Biochemist: The target is a bacterial HTH arsR-type domain-containing protein, with this sequence: MKDHDMLAVLKALSNETRLNILCWLREPEKLEPDLPEVIKQEFPGSVCVGSIQEKSGLAQSVISSYLASLLKSGLLESRRYGQYTYYRLNEKGIDAFLEQFAAKLKAKK

The starting antibody Fv is: VH: QVQLVQSGAEVKKPGASVKVSCKAFGYTFTTYSIHWVRQAPGQGLEWVGWIMPFVDATRYAQKFQGRVTMTRDTSISTAYMELSRLRSDDTAVYYCARLGGTTPPYLDSWGQGTMVTVSS VL: DIQMTQSPSSVSASVGDRVTIACQASQYIGSRLNWYQQRPGKAPQLLIYKVTSLQSGVPSRFSGSGSGTDFTLTINSLQPEDFATYYCQQIKFYTGTFGGGTKLEIK

Predicted structure:
Amino acid sequence: MKDHDMLAVLKALSNETRLNILCWLREPEKLEPDLPEVIKQEFPGSVCVGSIQEKSGLAQSVISSYLASLLKSGLLESRRYGQYTYYRLNEKGIDAFLEQFAAKLKAKK
Amino acid sequence: QVQLVQSGAEVKKPGASVKVSCKAFGYTFTTYSIHWVRQAPGQGLEWVGWIMPFVDATRYAQKFQGRVTMTRDTSISTAYMELSRLRSDDTAVYYCARLGGTTPPYLDSWGQGTMVTVSS
Amino acid sequence: DIQMTQSPSSVSASVGDRVTIACQASQYIGSRLNWYQQRPGKAPQLLIYKVTSLQSGVPSRFSGSGSGTDFTLTINSLQPEDFATYYCQQIKFYTGTFGGGTKLEIK
Repeated sequence: MKDHDMLAVLKALSNETRLNILCWLREPEKLEPDLPEVIKQEFPGSVCVGSIQEKSGLAQSVISSYLASLLKSGLLESRRYGQYTYYRLNEKGIDAFLEQFAAKLKAKK
Repeated sequence: QVQLVQSGAEVKKPGASVKVSCKAFGYTFTTYSIHWVRQAPGQGLEWVGWIMPFVDATRYAQKFQGRVTMTRDTSISTAYMELSRLRSDDTAVYYCARLGGTTPPYLDSWGQGTMVTVSS
Repeated sequence: DIQMTQSPSSVSASVGDRVTIACQASQYIGSRLNWYQQRPGKAPQLLIYKVTSLQSGVPSRFSGSGSGTDFTLTINSLQPEDFATYYCQQIKFYTGTFGGGTKLEIK
């Protein structure tokens, strides 16, 4: 992960709600207990945008903007099923960020 | 203009099956989910189930699990509901309705209804 | 499954009256509540979505209120065309549950 990419992730995380969305998606079944079986099989660990919005209590336009930011920074993945978009954590992107960020701050003098 | 046109009335005996069709017009069929809702004579609305035509995903009310199957044919923009092992208390008007909105969703277009009568 | 309890089951009122219909969910549903109007012999039609939002073409004499588990549909200055049955509905895009309905009869 390049320094530009790491800074993009940090900017995306610099909001309490955007950080909370990632935490909520660590337990997706609490947000979306009713996820249809086909979607569980094809895009496991995902949650519909409506369930994220309901949990946040914020306006739809605000949540859509926050999810777009997290998606662009590589922290989320999305898939569209008809009229609805589903989101889940992008574990590869998160691991890459955490690895680089830790290396940057914990560097030996 | 969005329109849902359902198949005609059916009379069935107990133990038989019925398959109701719902043809969609005026929108892209695979973009929107379809709900099925029934109404027994003189009674309220009862949710039966849901289908997402895009990926053939379904969910049924617990009461109908094992007796209902919802399918679709995207080439003719048509959804189907099949109810098996019919009983007299399955006598109802069966509606299909399109799911609009996202947070929250709402049923924005309804078919005209299909009367299914189950009698011995 | 979430149970929706609607009251009263029927009401008789005069033109010009104010009518209030209650709907209660068995558990917290936030703002996932819609109201439908069904005229005799017709399919239901969307009236109010997201508790308070009027569907296009719905007269301003209709209003919705409430939150969480307790919701209300109000018709101010009842008109003859309001003779119908009204249903509340809790809905997600995968599932939905209706109240038992309230039949509004004009005296």

All structures here are predicted, and every verdict on binding is computed from them rather than measured.

Numbering sequentially along each chain, the first step changes VH Thr103 to Tyr, in CDR-H3. What happens?

Structural biologist: The result is a far better predicted binder and becomes the running best. The threonine only grazes target Gln53 and Gln60, whereas the tyrosine lies against target Gly50 and hydrogen bonds to Glu54. Although VH Leu99 loses contact with target Tyr84, the ring probably gains more by covering the surface beside the glycine and bringing its hydroxyl to an acidic partner.

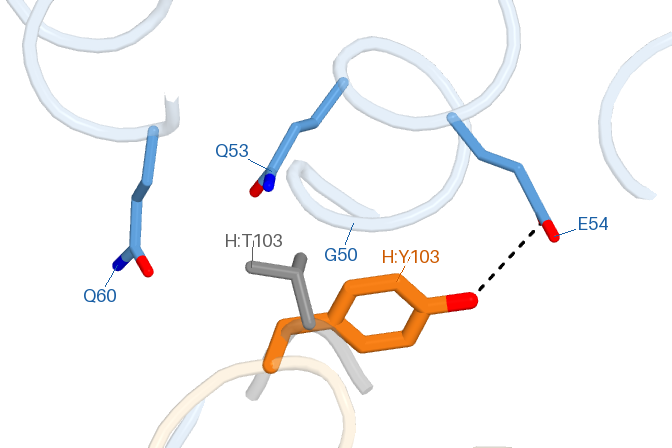
VH Thr103 to Tyr, with the old side chain gray, the new one orange, and target Gly50, Gln53, Glu54 and Gln60 blue. Here and below, any dashes link polar atoms that lie close in one sampled model; the description keeps to bonds found in a majority of the models.

Biochemist: What about VH Thr31 to Asp, in CDR-H1, together with VH Tyr103 to Thr?

Structural biologist: That is a far poorer predicted binder than the running best. VH residue 31 keeps its backbone hydrogen bond to target Gln83. VH Thr103 bonds to target Gln53 and Gln60 but gives up Gly50 and Glu54, and VH Ala57 leaves target Val38. Undoing the previous gain is the likely cause, though the aspartate may contribute.

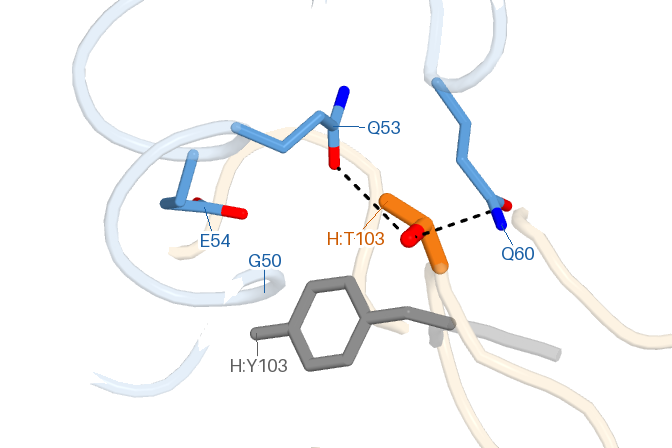
VH Tyr103 to Thr, beside target Gly50, Gln53, Glu54 and Gln60.

Biochemist: How does VL Tyr94 to Asn, in CDR-L3, fare?

Structural biologist: It makes a much poorer predicted binder. The tyrosine hydrogen bonds to target Glu32 and Tyr86 and rests against Asp34, Pro36 and Tyr86. With asparagine, the antibody cannot be placed reliably on the target. Presumably the short amide cannot span that patch.

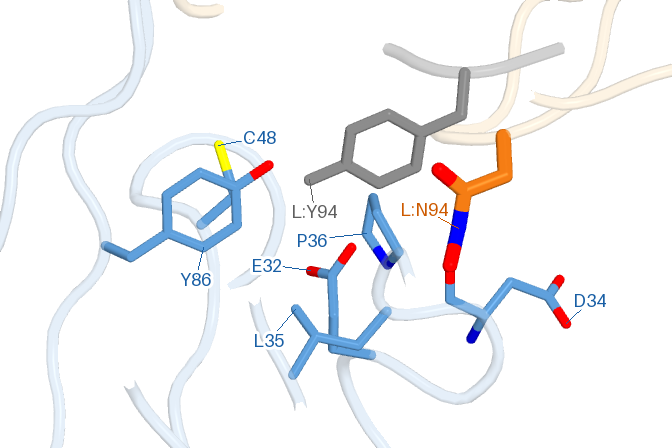
VL Tyr94 to Asn, among target residues including Glu32, Asp34, Pro36 and Tyr86.

Biochemist: And VH Thr31 to Ser combined with VH Tyr103 to Asn?

Structural biologist: This pair is a far poorer predicted binder, with no dependable model of the complex. Serine could in principle keep the backbone bond to target Gln83, so I suspect the loss of the tyrosine's reach to target Gly50 and Glu54. The step does not separate the mutations, however.

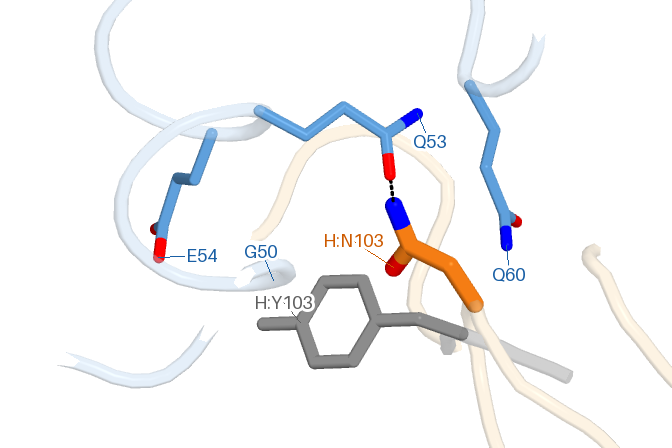
VH Tyr103 to Asn, with target Gly50, Gln53, Glu54 and Gln60.

Biochemist: Next come VH Trp50 to Val, in CDR-H2, and VH Leu99 to Asn, in CDR-H3.

Structural biologist: Together they give a much poorer predicted binder. In the running best, the tryptophan sits against target Pro36 and the leucine's backbone bonds to target Gln83. The variant's position is too uncertain to read contacts from. Removing hydrophobic bulk at either site could be responsible.

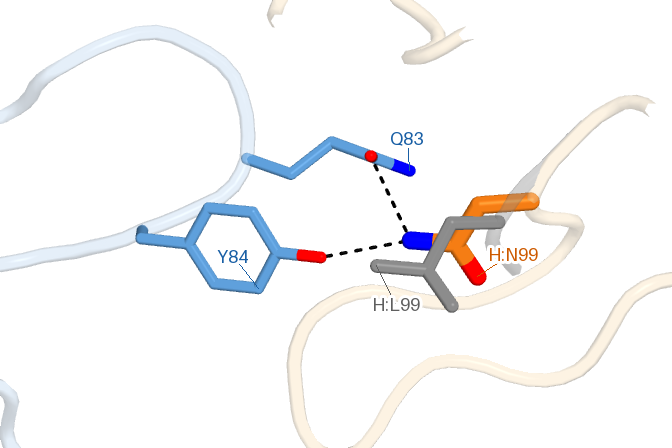
VH Leu99 to Asn, near target Gln83 and Tyr84.

Biochemist: What follows from VH Pro105 to Tyr, in CDR-H3, with VL Thr95 to Ile, in CDR-L3?

Structural biologist: This is a better predicted binder, and both mutations join the running best. The proline hardly reaches target Tyr84, while the tyrosine settles against it. The threonine has no consistent partner, while the isoleucine meets target Asp34.

Nearby, VH Ser33 gains hydrogen bonds to target Gln83 and Tyr84, and VH Trp50 also bonds to that tyrosine, though VH Ala57 leaves target Val38 and VL Phe93 stops resting on target Tyr84. The larger side chains plausibly fill spare room, but neither can take the credit alone.

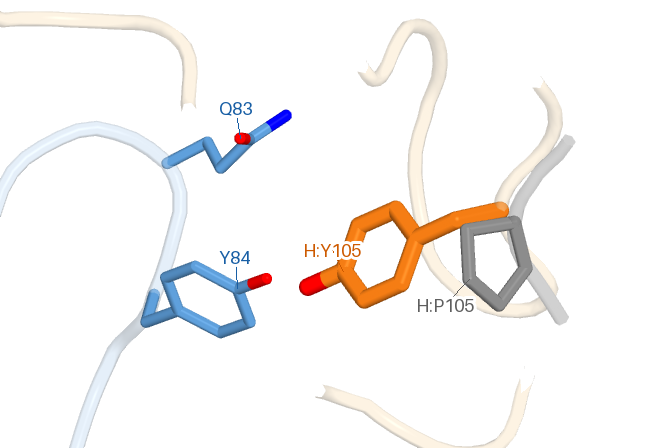
VH Pro105 to Tyr, beside target Gln83 and Tyr84.

Biochemist: Suppose the mutation is VL Tyr94 to Trp.

Structural biologist: Then the design is a far poorer predicted binder. Tryptophan retains only the contact with target Asp34, losing the hydrogen bonds to Glu32 and Tyr86 and the fit against Pro36 and Tyr84. VL Phe93 and VL Ile95 lose contacts too, and a new salt bridge from VL Lys92 to target Glu54 does not compensate. Being aromatic seems insufficient here.

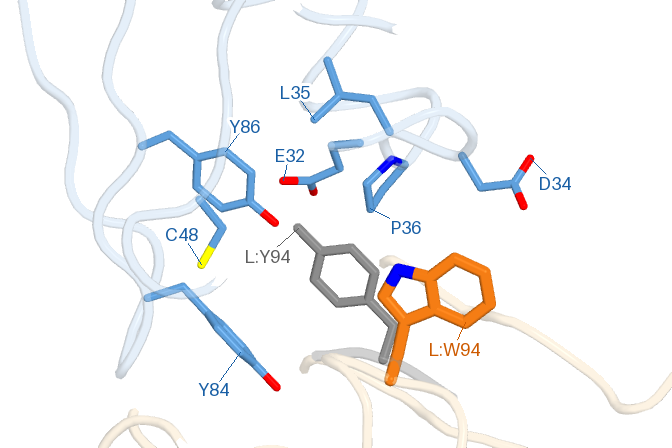
VL Tyr94 to Trp, with target residues including Glu32, Asp34, Pro36, Tyr84 and Tyr86.

Biochemist: What of VH Val55 to Trp, in CDR-H2, plus VH Gly101 to Ser, in CDR-H3?

Structural biologist: The combination is a much poorer predicted binder. The valine nestles against target Val38 and Tyr81, and the glycine just brushes target Gln83. No trustworthy arrangement emerges for the variant. Both mutations add bulk, so crowding is possible at either site.

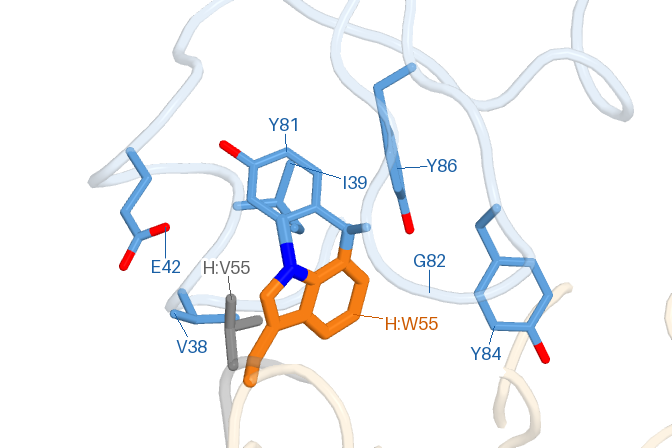
VH Val55 to Trp, near target residues including Val38, Ile39, Glu42 and Tyr81.

Biochemist: And VH Ser33 to Arg, in CDR-H1, with VH Leu99 to Ile?

Structural biologist: They yield a far poorer predicted binder, whose placement is unresolved. The serine hydrogen bonds to target Gln83 and Tyr84, and the leucine touches that glutamine and bonds to it through the backbone. Arginine may be too long for this spot, or isoleucine's branching may disturb the loop.

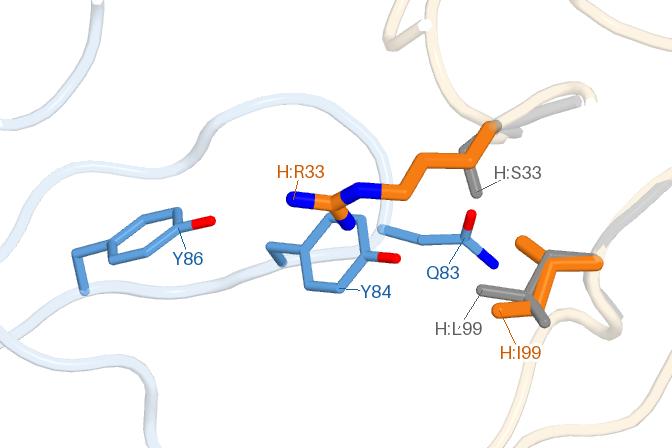
VH Ser33 to Arg and VH Leu99 to Ile, overlaid on the earlier design's pose, with target Gln83, Tyr84 and Tyr86.

Biochemist: How about VH Thr102 to Ser, in CDR-H3?

Structural biologist: It is about as good a predicted binder as the running best, which keeps its threonine. A glancing contact with target Gln60 becomes a hydrogen bond, with no evident benefit. Perhaps that bond merely replaces one to water.

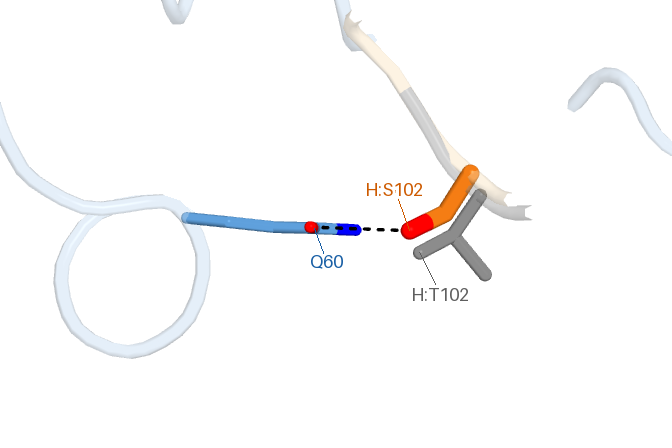
VH Thr102 to Ser, beside target Gln60.

Biochemist: What does VL Tyr94 to Lys do?

Structural biologist: It gives a poorer predicted binder. Lysine forms a salt bridge with target Glu32, bonds to Tyr86 and touches Tyr84, but lacks the ring's contacts with Asp34 and Pro36. VH Trp50 also loses its hold on target Pro36 and Tyr84. Keeping the polar partners may explain why the setback is smaller than with asparagine or tryptophan.

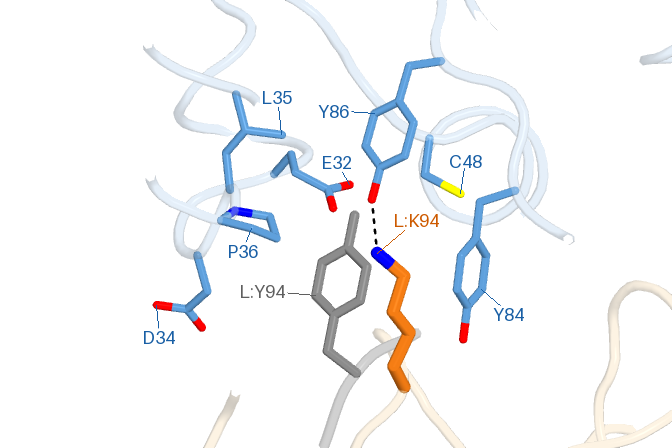
VL Tyr94 to Lys, among target residues including Glu32, Asp34, Pro36, Tyr84 and Tyr86.

Biochemist: And VH Ser33 to Gln, by itself?

Structural biologist: A far poorer predicted binder results, without a credible docked structure. Glutamine can form hydrogen bonds as serine does, so length is the likelier problem. Tight space beside target Gln83 and Tyr84 would also fit the earlier variant containing arginine.

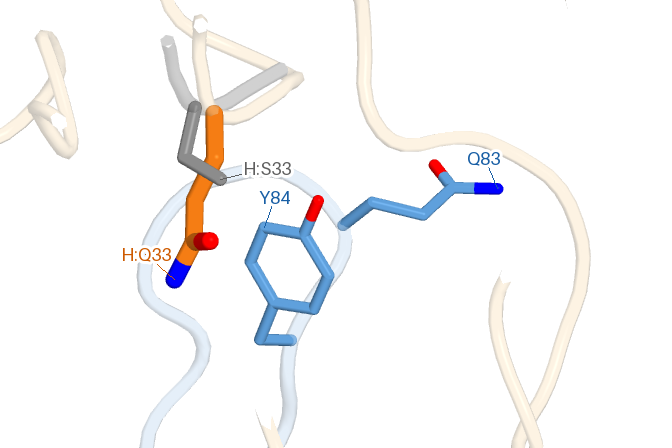
VH Ser33 to Gln, near target Gln83 and Tyr84.

Biochemist: Next door in CDR-H1, what about VH Tyr32 to Glu?

Structural biologist: That is a much poorer predicted binder, and its orientation on the target is uncertain. The tyrosine only skims target Gln83, so direct contacts do not explain the result. The ring may support the loop, or a negative charge may be unwelcome there.

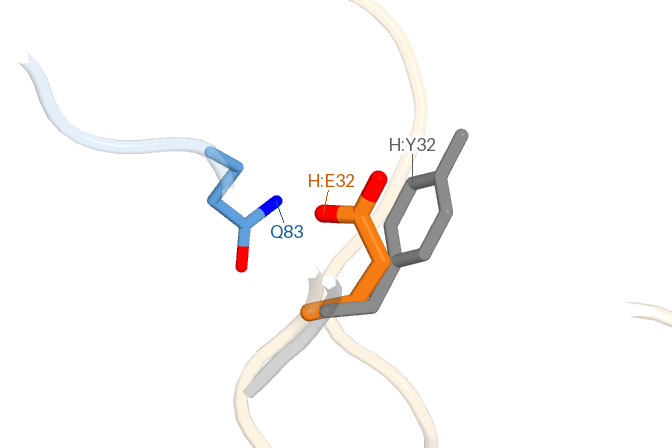
VH Tyr32 to Glu, superimposed on the earlier design's pose, with target Gln83.

Biochemist: What happens with VH Val55 to Trp alone?

Structural biologist: On its own it makes a far poorer predicted binder, so it could account for the earlier paired result. Tryptophan keeps target Val38 and Tyr81 and adds Ile39 and Glu42. However, VH Met52 shifts from target Tyr81 to Gly82, VH Ala57 leaves target Pro36, and VL Tyr94 no longer lies against target Glu32. The big ring seems to gain its contacts at the expense of the wider fit.

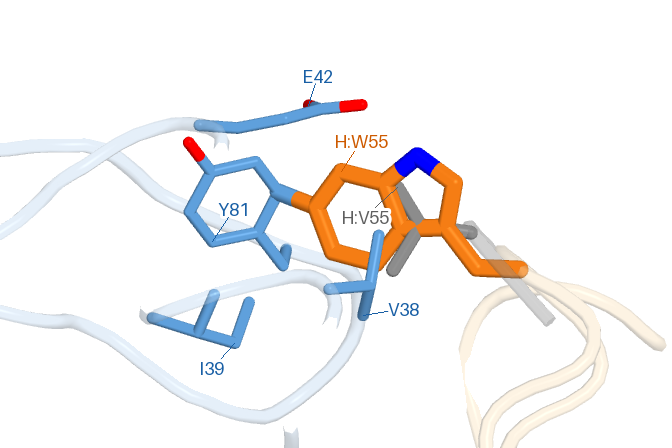
VH Val55 to Trp, with target Val38, Ile39, Glu42 and Tyr81.

Biochemist: How does VH Tyr105 to Lys turn out?

Structural biologist: The variant is a far poorer predicted binder and cannot be positioned with any certainty. A ring that leans on target Tyr84 gives way to a flexible, charged chain, which probably suits that aromatic neighbour badly.

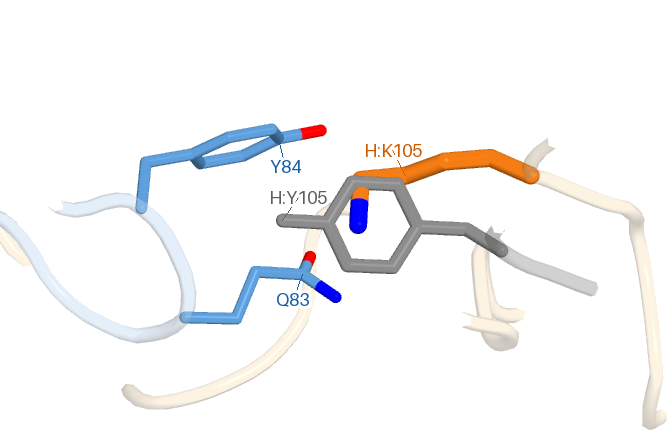
VH Tyr105 to Lys, beside target Gln83 and Tyr84.

Biochemist: And VH Thr31 to Ile?

Structural biologist: As a predicted binder it is essentially unchanged, so the threonine stays. Isoleucine adds a contact with target Gln83 and preserves the hydrogen bond between their backbones. That bond needs no particular side chain, which may explain the tolerance.

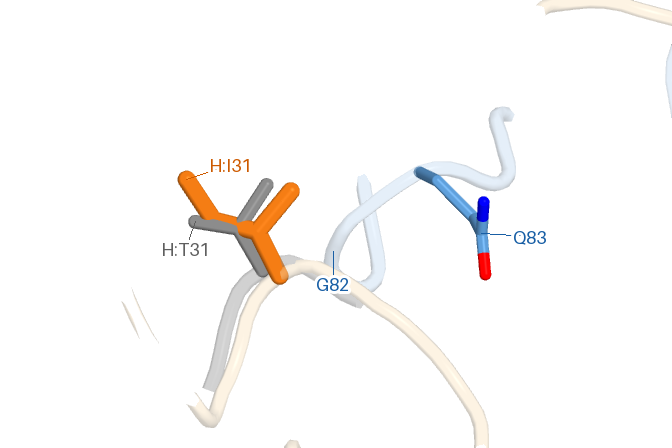
VH Thr31 to Ile, near target Gly82 and Gln83.

Biochemist: What comes of VL Phe93 to Ile, in CDR-L3?

Structural biologist: It is a better predicted binder and becomes the running best. Phenylalanine touches target Glu32, Cys48, Gly50 and Ser51, with a backbone hydrogen bond to Tyr84. Isoleucine keeps target Cys48 and Gly50 and rests against Tyr84 in place of that bond. VH Ser33 also closes against target Tyr84, while VL Tyr94 loses touch with it. The compact, branched side chain may fit more snugly despite its shorter reach.

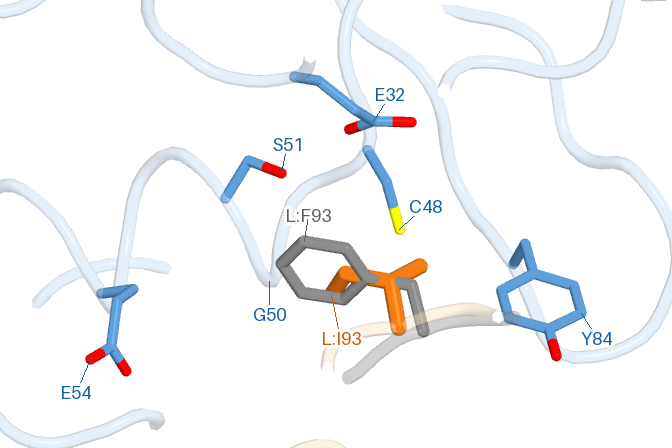
VL Phe93 to Ile, with target Glu32, Cys48, Gly50, Ser51, Glu54 and Tyr84.

Biochemist: What about VL Ile93 to Thr together with VL Tyr94 to Phe?

Structural biologist: That pair is a far poorer predicted binder and is not kept. Threonine retains target Cys48 and bonds through its backbone to Tyr84, but loses the close fit against Gly50 and Tyr84. Phenylalanine still meets target Asp34 and Pro36, yet has no hydroxyl for Glu32 and Tyr86. VH Met52 also leaves target Tyr86, while VL Lys92 gains a salt bridge to target Glu54. The missing hydroxyl is a plausible cause, but its effect is not isolated.

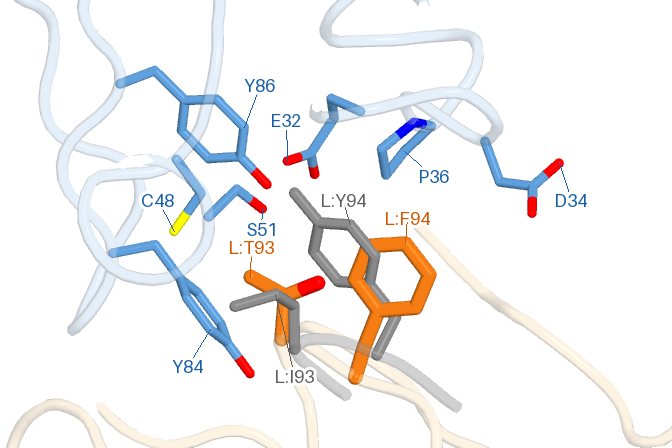
VL Ile93 to Thr and VL Tyr94 to Phe, among target residues including Glu32, Pro36, Cys48, Tyr84 and Tyr86.

Biochemist: Which design is best overall?

Structural biologist: The one carrying VH Thr103 to Tyr, VH Pro105 to Tyr, VL Phe93 to Ile and VL Thr95 to Ile. It is a far better predicted binder than the start, with a confidently modelled interface. Its sequence is: VH: QVQLVQSGAEVKKPGASVKVSCKAFGYTFTTYSIHWVRQAPGQGLEWVGWIMPFVDATRYAQKFQGRVTMTRDTSISTAYMELSRLRSDDTAVYYCARLGGTYPYYLDSWGQGTMVTVSS VL: DIQMTQSPSSVSASVGDRVTIACQASQYIGSRLNWYQQRPGKAPQLLIYKVTSLQSGVPSRFSGSGSGTDFTLTINSLQPEDFATYYCQQIKIYIGTFGGGTKLEIK

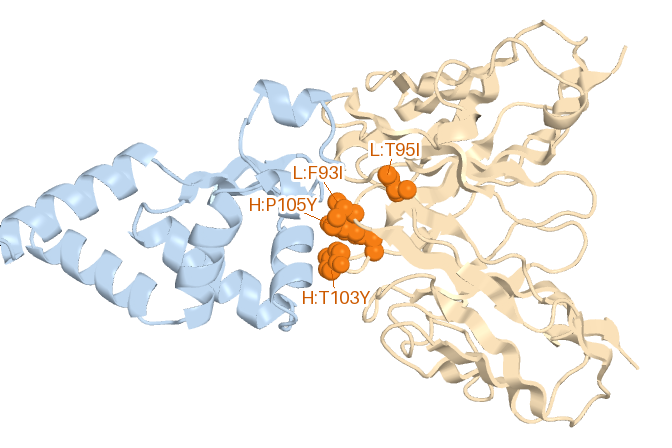
The whole final complex, with the target pale blue, the binder pale orange, and side chains that differ from the start as orange spheres.

Biochemist: So what does this target want from a binder?

Structural biologist: The predictions favor a close fit around target Gln83 and Tyr84. Backbone hydrogen bonds from VH Thr31, Ser33 and Leu99 hold the glutamine, while VH Trp50, Met52, Leu99 and Tyr105 and VL Ile93 surround the tyrosine. A small polar side chain suits VH 33, and a compact hydrophobic one suits VL 93.

They also favor tyrosine where a ring can cover surface and offer a hydroxyl to an acid: VH 103 at target Gly50 and Glu54, and VL 94 at target Pro36, Glu32 and Tyr86. VH Phe54 and Val55 cover target Tyr81, and VL Ile95 meets target Asp34. Salt bridges join VL Arg32 to target Glu54 and VH Arg59 to target Asp34, though no step tests them.

The predictions argue against long side chains at VH 33, tryptophan at VH 55, small polar residues at VH 103, and trading the tyrosines at VH 32, VH 105 or VL 94 for the charged residues tried. At VL 94, no alternative tried matches tyrosine. Extra contacts alone do not make a better predicted binder, especially when they unsettle the surrounding fit.